The target is a putative pterin-4-alpha-carbinolamine dehydratase from an unclassified Armatimonadota bacterium. Its site is a largely hydrophobic helical face, together with a neighboring strand and loop and the end of the chain. The binder is a 120-residue nanobody, numbered sequentially rather than by an antibody scheme.

Target sequence: MERRKLDPHEIETMLPTLGGWSYNGEQIRKTFKFGSYKDGLVFAVAVGQLADRMDHHPDLFIGYQRVEVGLNTHDLGGISTFDFELARQIESLV

Starting nanobody: QVQLVESGGGLVQAGGSLRLSCAASGSISSLDIMGWYRQAPGKQREVVATSFSSGTTYYADSVKGRFTISRDNDKNTVDLQMNNLKPEDTADYYCRAYSVSSGGDVYEYWGQGTQVTVSS

Modelled complex:
């Protein structure tokens, strides 16, 4: 997969393919909810492993029974193909 | 040294039911996420249902209301009850598990798969 920055039209077109993700101008983001705090921690650790495999890492906020995921590509100054690929892999966990 | 073994696949008429089972064996402390995935010929593997150890479950939209995932944390098993089966459900079905060790290592396991064929 080519690692490249996406323009705003590409982001708009690709977001619906993920289900429940939004773009705030800086990151693509989704909040995942869980029936227990522990399930959220387990999810966050699994996301970390996917991120390490890609050498591409999200921001994670672990709240009560929820995990907020934010993705962008700092060195490209925006959202990249890798942000969407990692989001897709995260979606395979749920 | 963990192996996942699926069972329960087979041929069934549309509208029928099957129950898939996945059992983990080997040296494990716990399986934190278990789930079922499927791959139809010529298509990419897709998530069907997942179950977190404390009870959270997720389902693909295409199976909601028809399939039910259940797990037994003591036996490290996960089952998939498939009702009102459709020809579109024809695929190889795979079990997947994630385990987080006491040292913080994360392990991912896949089974070898079981074939489900739904005839009209």
């Amino acid at each position: 997969m080519e690692r490249r920055k996406l323009d705003p039209h590409e982001i708009e077109t690709m977001l619906p393919t993920l289900g429940g993700w939004s773009y705030n101008g800086e990151q693509i983001r989704k909040t995942f909810k869980f029936g227990s705090y522990k399930d959220g921690l387990v999810f966050a650790v699994a996301v970390g492993q996917l991120a390490d495999r890609m050498d591409h890492h999200p921001d994670l906020f672990i709240g009560y029974q929820r995990v907020e995921v934010g993705l962008n590509t700092h060195d490209l100054g925006g959202i990249s193909t890798f942000d969407f690929e990692l989001a897709r892999q995260i979606e395979s966990l749920v | 040294q963990v192996q996942l073994v699926e069972s329960g696949g087979g041929l069934v008429q549309a509208g029928g039911s099957l129950r898939l089972s996945c059992a983990a064996s080997g040296s494990i402390s716990s399986l934190d996420i278990m789930g079922w995935y499927r791959q139809a010929p010529g298509k990419q593997r897709e998530v069907v249902a997942t179950s977190f150890s404390s009870g959270t479950t997720y389902y693909a939209d295409s199976v909601k209301g028809r399939f039910t995932i259940s797990r037994d944390n003591d036996k490290n098993t996960v089952d998939l009850q498939m009702n009102n089966l459709k020809p579109e459900d024809t695929a190889d079905y795979y079990c997947r598990a994630y385990s987080v060790s006491s040292g913080g290592d994360v392990y991912e396991y896949w089974g070898q798969g079981t074939q489900v064929t739904v005839s009209s």

All structures and binding effects here, however plausible, are computed rather than measured. Each design modifies the current lead, which is initially the starting nanobody.

## Design 1: F52->N

Honestly, the F52->N mutant looks like a big step backward in predicted binding. In the lead, this CDR2 phenylalanine lies against target F34, D39, V42, F43 and V94. With asparagine, the complex cannot be modelled reliably, probably because a small polar group cannot cover this mostly nonpolar patch.

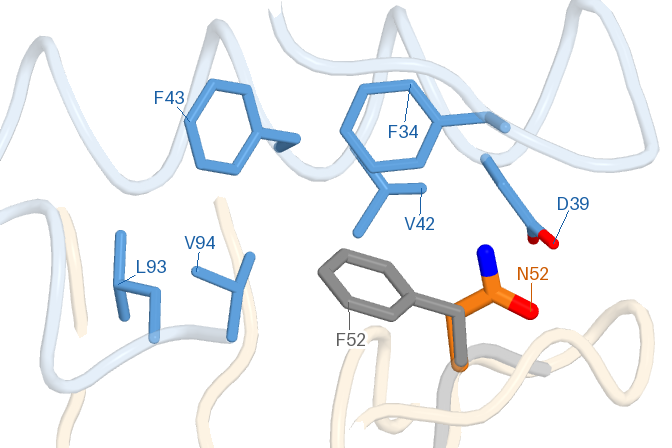
F52->N overlaid on the earlier pose, with the old side chain gray, the new one orange, and target residues including F34, V42 and F43 blue. Here and below, any dashes link polar atoms that lie close in one sampled model; the text goes by what most predictions agree on, which may be fewer bonds.

## Design 2: Y58->I

The Y58->I variant brings no predicted gain or loss. The CDR2 tyrosine hydrogen-bonds to the backbone of target K33 and touches V94. Isoleucine keeps only the V94 contact, which binder V47 now shares. The hydrogen bond seems dispensable or compensated, and the lead stands.

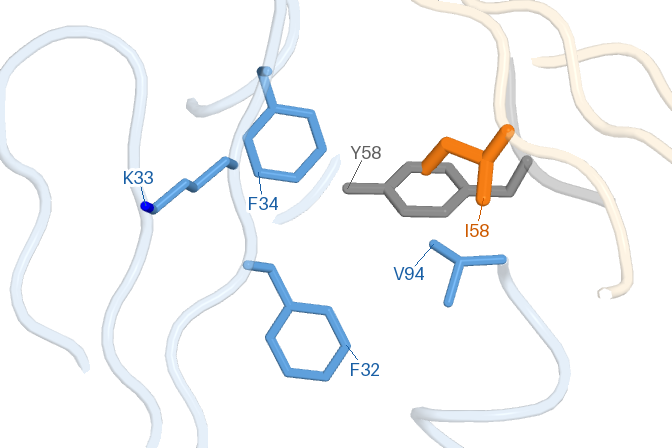
Y58->I beside target F32, K33, F34 and V94.

## Design 3: Y58->K

For the Y58->K variant, binding to the target probably improves, and it becomes the current lead. Like tyrosine, lysine bonds to the target K33 backbone and touches V94. Binder V47 also reaches V94, but it does so with isoleucine too, so the contacts do not explain the gain.

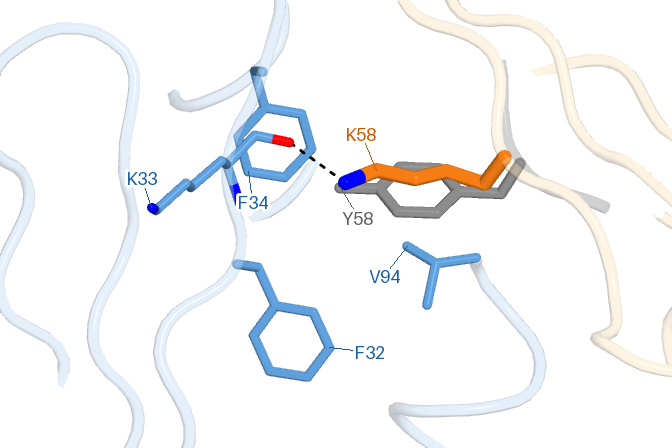
Y58->K beside target F32, K33, F34 and V94.

## Design 4: T50->M/Y98->S

T50->M/Y98->S is predicted to be very unfavorable for binding. In the lead, T50 of CDR2 touches target V94, while Y98 of CDR3 covers target A46 and L93. The variant has no dependable modelled placement. Methionine may crowd the target's tail, or serine may leave a gap where the ring was; the pair cannot separate these possibilities.

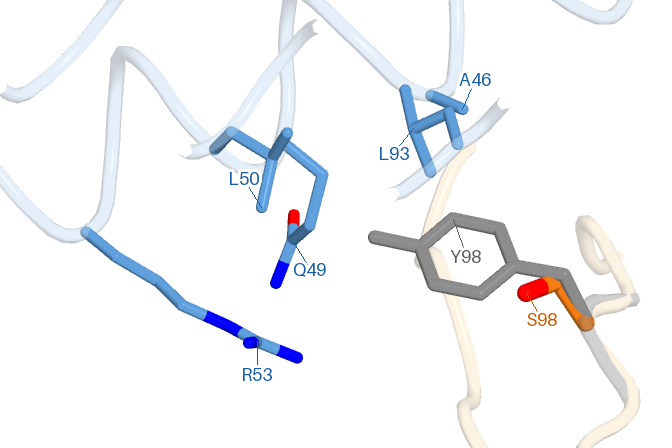
Y98->S overlaid on the earlier pose, near target A46, L50 and L93.

## Design 5: F52->L/V106->L

Honestly, the F52->L/V106->L mutant looks like a major setback in the predictions. L52 still meets target F34 and D39 but misses V42, F43 and V94, and nearby binder T56 loses its F34 contact and backbone bond to D39. In CDR3, L106 adds target A46 to the existing Q49 contact. The lost ring is the likelier cause, though neither change is isolated.

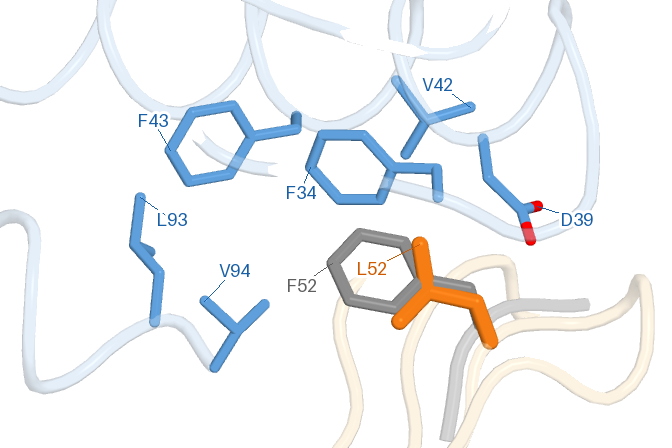
F52->L among target F34, D39, V42, F43 and V94.

## Design 6: F52->Q/V100->I

The F52->Q/V100->I variant is dropped, as it is predicted to bind worse. Q52 keeps target F34 and D39 and hydrogen-bonds to the D39 backbone, but gives up V42, F43 and V94. In CDR3, I100 reaches target V42 as well as V45. A new polar bond seems a poor trade for the aromatic contacts.

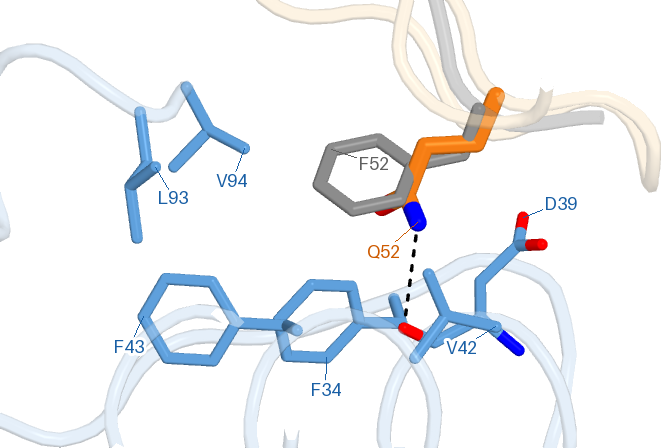
F52->Q among target F34, D39, V42, F43 and V94.

## Design 7: I33->N

For the I33->N variant, binding probably deteriorates sharply. The CDR1 isoleucine rests against target V42, and with asparagine no trustworthy arrangement of the complex emerges. An amide likely pays to shed its water beside a valine that offers no hydrogen bond in return.

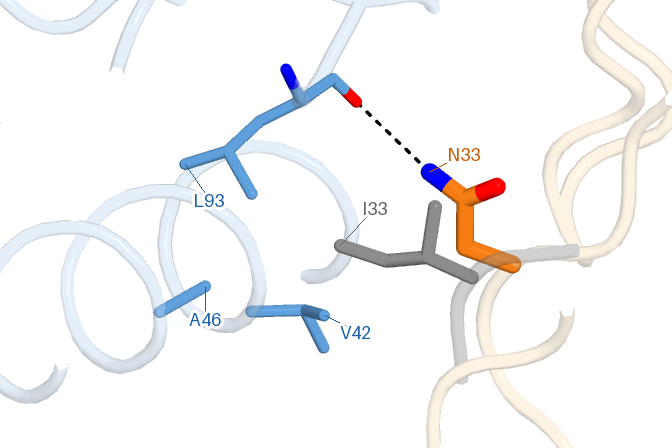
I33->N near target V42, A46 and L93.

## Design 8: T50->Q

T50->Q is unfavorable for predicted binding. Glutamine retains threonine's contact with target V94, and also touches L93 and bonds to its backbone. However, binder F52 loses V94, and binder S54 loses its side-chain bond to target D39. The longer residue may disturb the seating of CDR2.

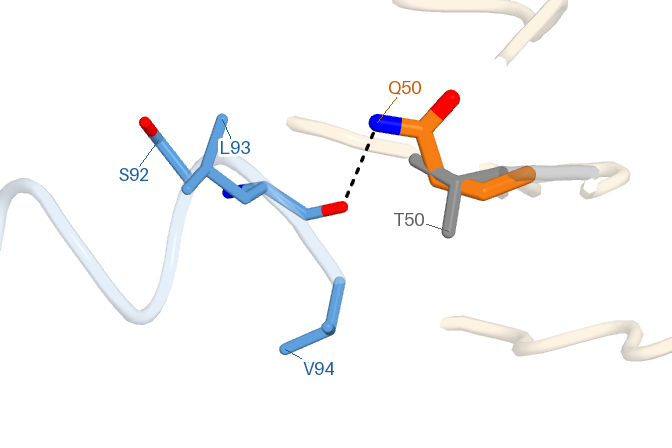
T50->Q beside target S92, L93 and V94.

## Design 9: V100->I

Honestly, the V100->I mutant looks like an improvement in modelled binding, and it takes over as the current lead. Valine touches only target V45, whereas isoleucine's extra carbon reaches V42 too, plausibly burying more of the helix. Elsewhere, binder R96 gains a hydrogen bond to target S92, and binder S54 loses its side-chain bond to D39. This result points to F52->Q as the liability in design 6.

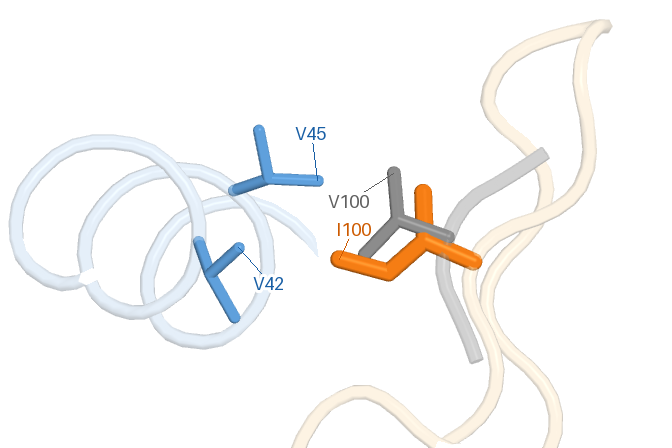
V100->I against target V42 and V45.

## Design 10: S54->G

The S54->G variant is a keeper, predicted to bind better, and is now the current lead. In the previous lead, this CDR2 serine bonds to target D39 only through its backbone, and glycine preserves that bond. Binder R96 loses its bond to target S92. These contacts do not account for the gain, but glycine may let the loop turn more comfortably around D39.

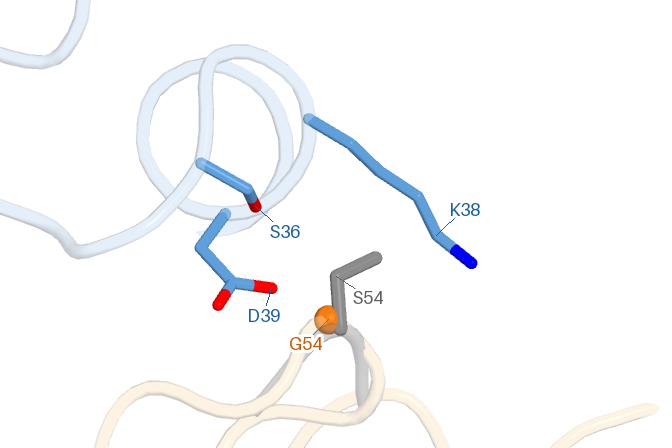
S54->G beside target S36, K38 and D39.

## Design 11: G103->S

For the G103->S variant, binding probably persists unchanged, so the lead stays. Neither residue at this CDR3 position makes lasting contact with the target. Binder V47 picks up target V94 without evident benefit.

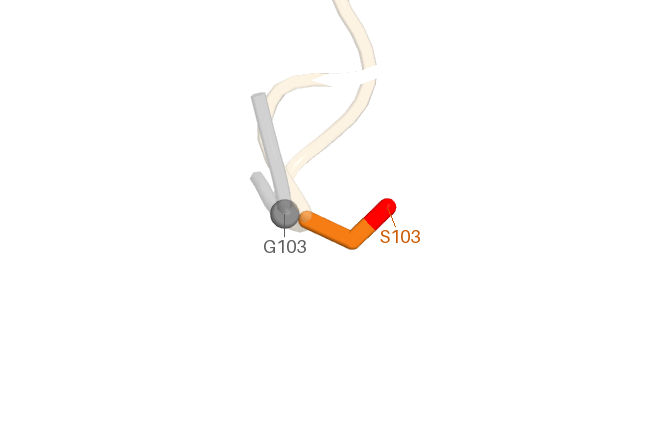
G103->S, with no target residue close enough to draw.

## Design 12: G54->L/V106->T

G54->L/V106->T is expected to be strongly unfavorable for binding. L54 keeps the backbone bond to target D39 and adds contacts with S36 and K38, but neighboring binder G55 loses its own backbone bond to D39. T106 touches target Q49 just as valine does. Leucine may distort the turn, although a cost from threonine cannot be excluded.

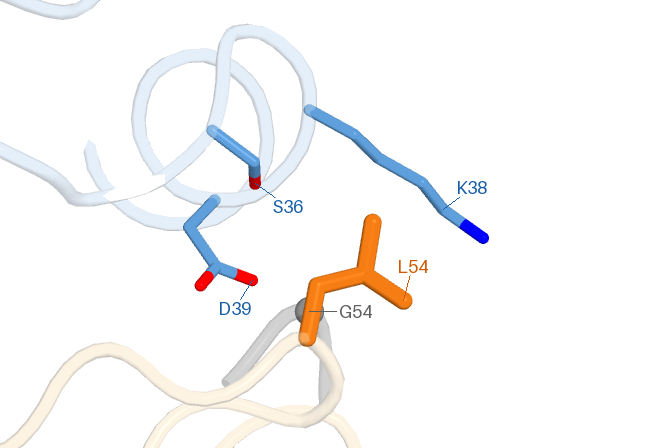
G54->L beside target S36, K38 and D39.

## Design 13: K58->W

Honestly, the K58->W mutant looks like a step backward in predicted binding. Tryptophan keeps target V94 and adds F32 and F34, but forfeits the bond to the K33 backbone, while binder V47 loses target S92. Isoleucine lacks that bond too and matches tyrosine, so the bulky ring shifting the interface may be part of the cost.

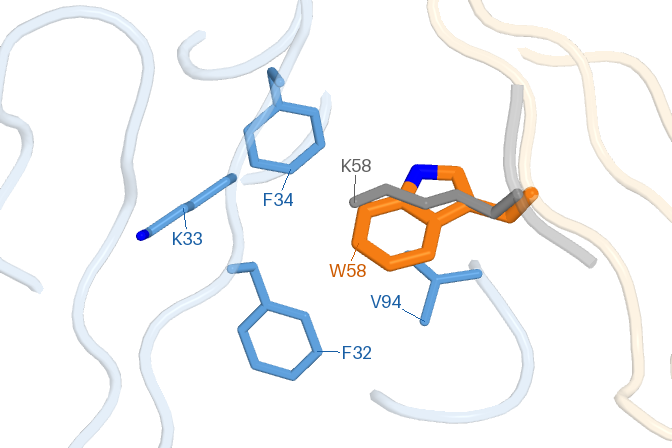
K58->W beside target F32, K33, F34 and V94.

## Design 14: I28->V

The I28->V variant shows no predicted gain or loss and is not carried forward. This CDR1 position does not steadily engage the target with either side chain. Binder V47 gains target V94 and binder T50 slips off L93, with no apparent net effect.

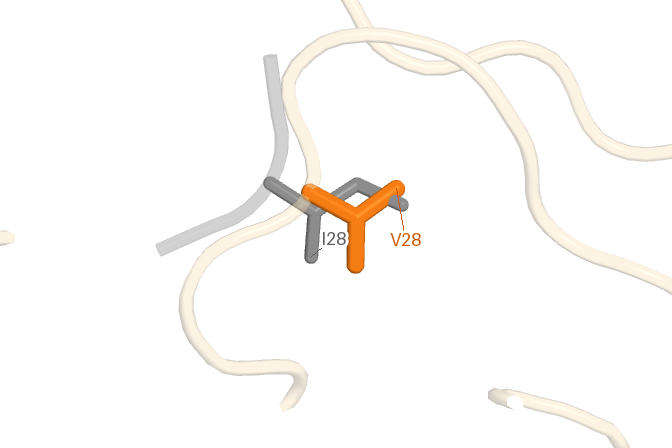
I28->V, with no target residue close enough to draw.

## Design 15: D32->K/I33->E

For the D32->K/I33->E variant, binding probably deteriorates severely. In CDR1, K32 touches target V42 as aspartate does, but E33 only grazes V42 and L93, losing isoleucine's firm contact with V42. Binder T50 loses both its contact and its hydrogen bond with target L93, while binder V47 gains V94. A charge against this nonpolar surface is the likely problem, consistent with I33->N, though K32 may contribute.

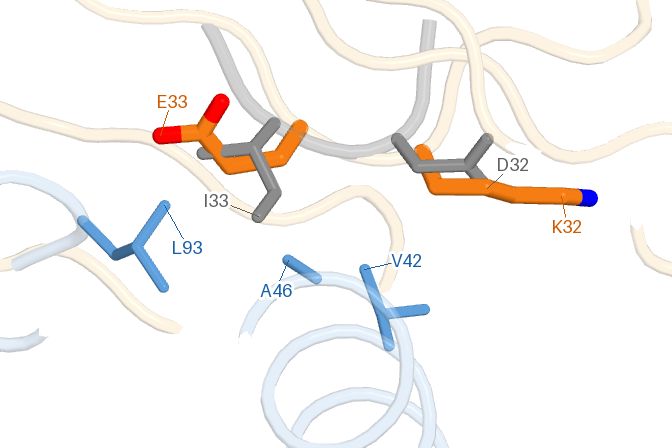
D32->K/I33->E near target V42, A46 and L93.

## Design 16: Y107->W

Y107->W is neutral for predicted binding, leaving the lead in place. The CDR3 tyrosine merely brushes target Q49, and tryptophan finds no persistent partner, so the larger ring seems to have little to work with. Binder V47 again picks up target V94.

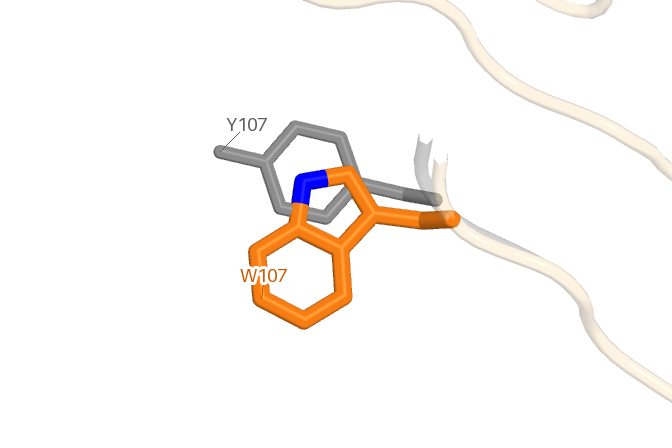
Y107->W, with no target residue close enough to draw.

## Design 17: Y98->F/I100->T

Honestly, the Y98->F/I100->T mutant looks like an improvement in predicted binding, and it becomes the current lead. Y98 touches only target L93 in the previous lead, whereas F98 spans A46, L50 and L93. T100 gives up target V42 and only skims V45, while binder R96 regains its bond to S92. Removing the hydroxyl may let the ring settle into the hydrophobic surface, but neither change is tested alone.

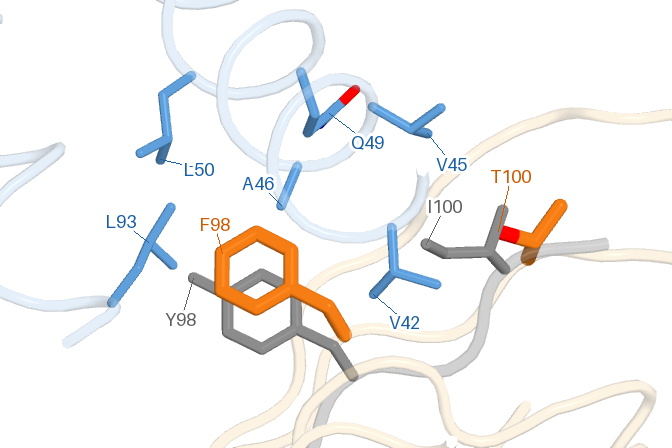
Y98->F/I100->T along target V42, V45, A46, Q49, L50 and L93.

## The final lead

Design 17 is the best overall, with a confidently modelled interface and much better predicted binding than the start. It carries S54->G/Y58->K/Y98->F/V100->T.

Final nanobody: QVQLVESGGGLVQAGGSLRLSCAASGSISSLDIMGWYRQAPGKQREVVATSFSGGTTKYADSVKGRFTISRDNDKNTVDLQMNNLKPEDTADYYCRAFSTSSGGDVYEYWGQGTQVTVSS

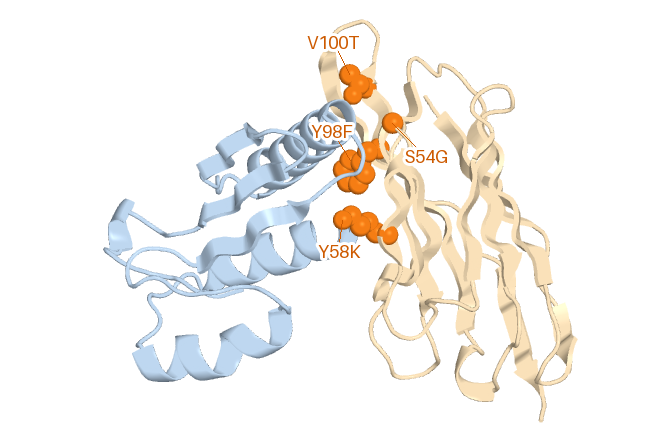
The whole final complex, with the target pale blue, the binder pale orange, and side chains that differ from the start as orange spheres.

## What this target wants

The predictions favor hydrophobic cover for the helical face: an aromatic F52 against target F34, V42, F43 and V94, a nonpolar I33 against V42, and a ring at binder position 98, phenylalanine in the final lead, against A46, L50 and L93. Binder position 100 is less clear-cut, since isoleucine improves on valine, yet the final lead carries threonine.

Around this core, they favor a compact CDR2, with G54, G55 and T56 hydrogen-bonding to target D39, a small T50 at the L93 backbone, and a slender K58 reaching the K33 backbone. Binder Y37 and R96 bond to target S92, and binder E108 forms a salt bridge with target R53, although R96 also sits near that like charge. These three binder residues are never varied, so their importance is untested.

The predictions argue against smaller or polar replacements for F52, polar or charged residues at binder position 33, and added bulk at 50, 58 and probably 54, even when it creates new contacts. The conservative changes at binder positions 28, 103 and 107, which have little or no contact with the target, offer no predicted advantage.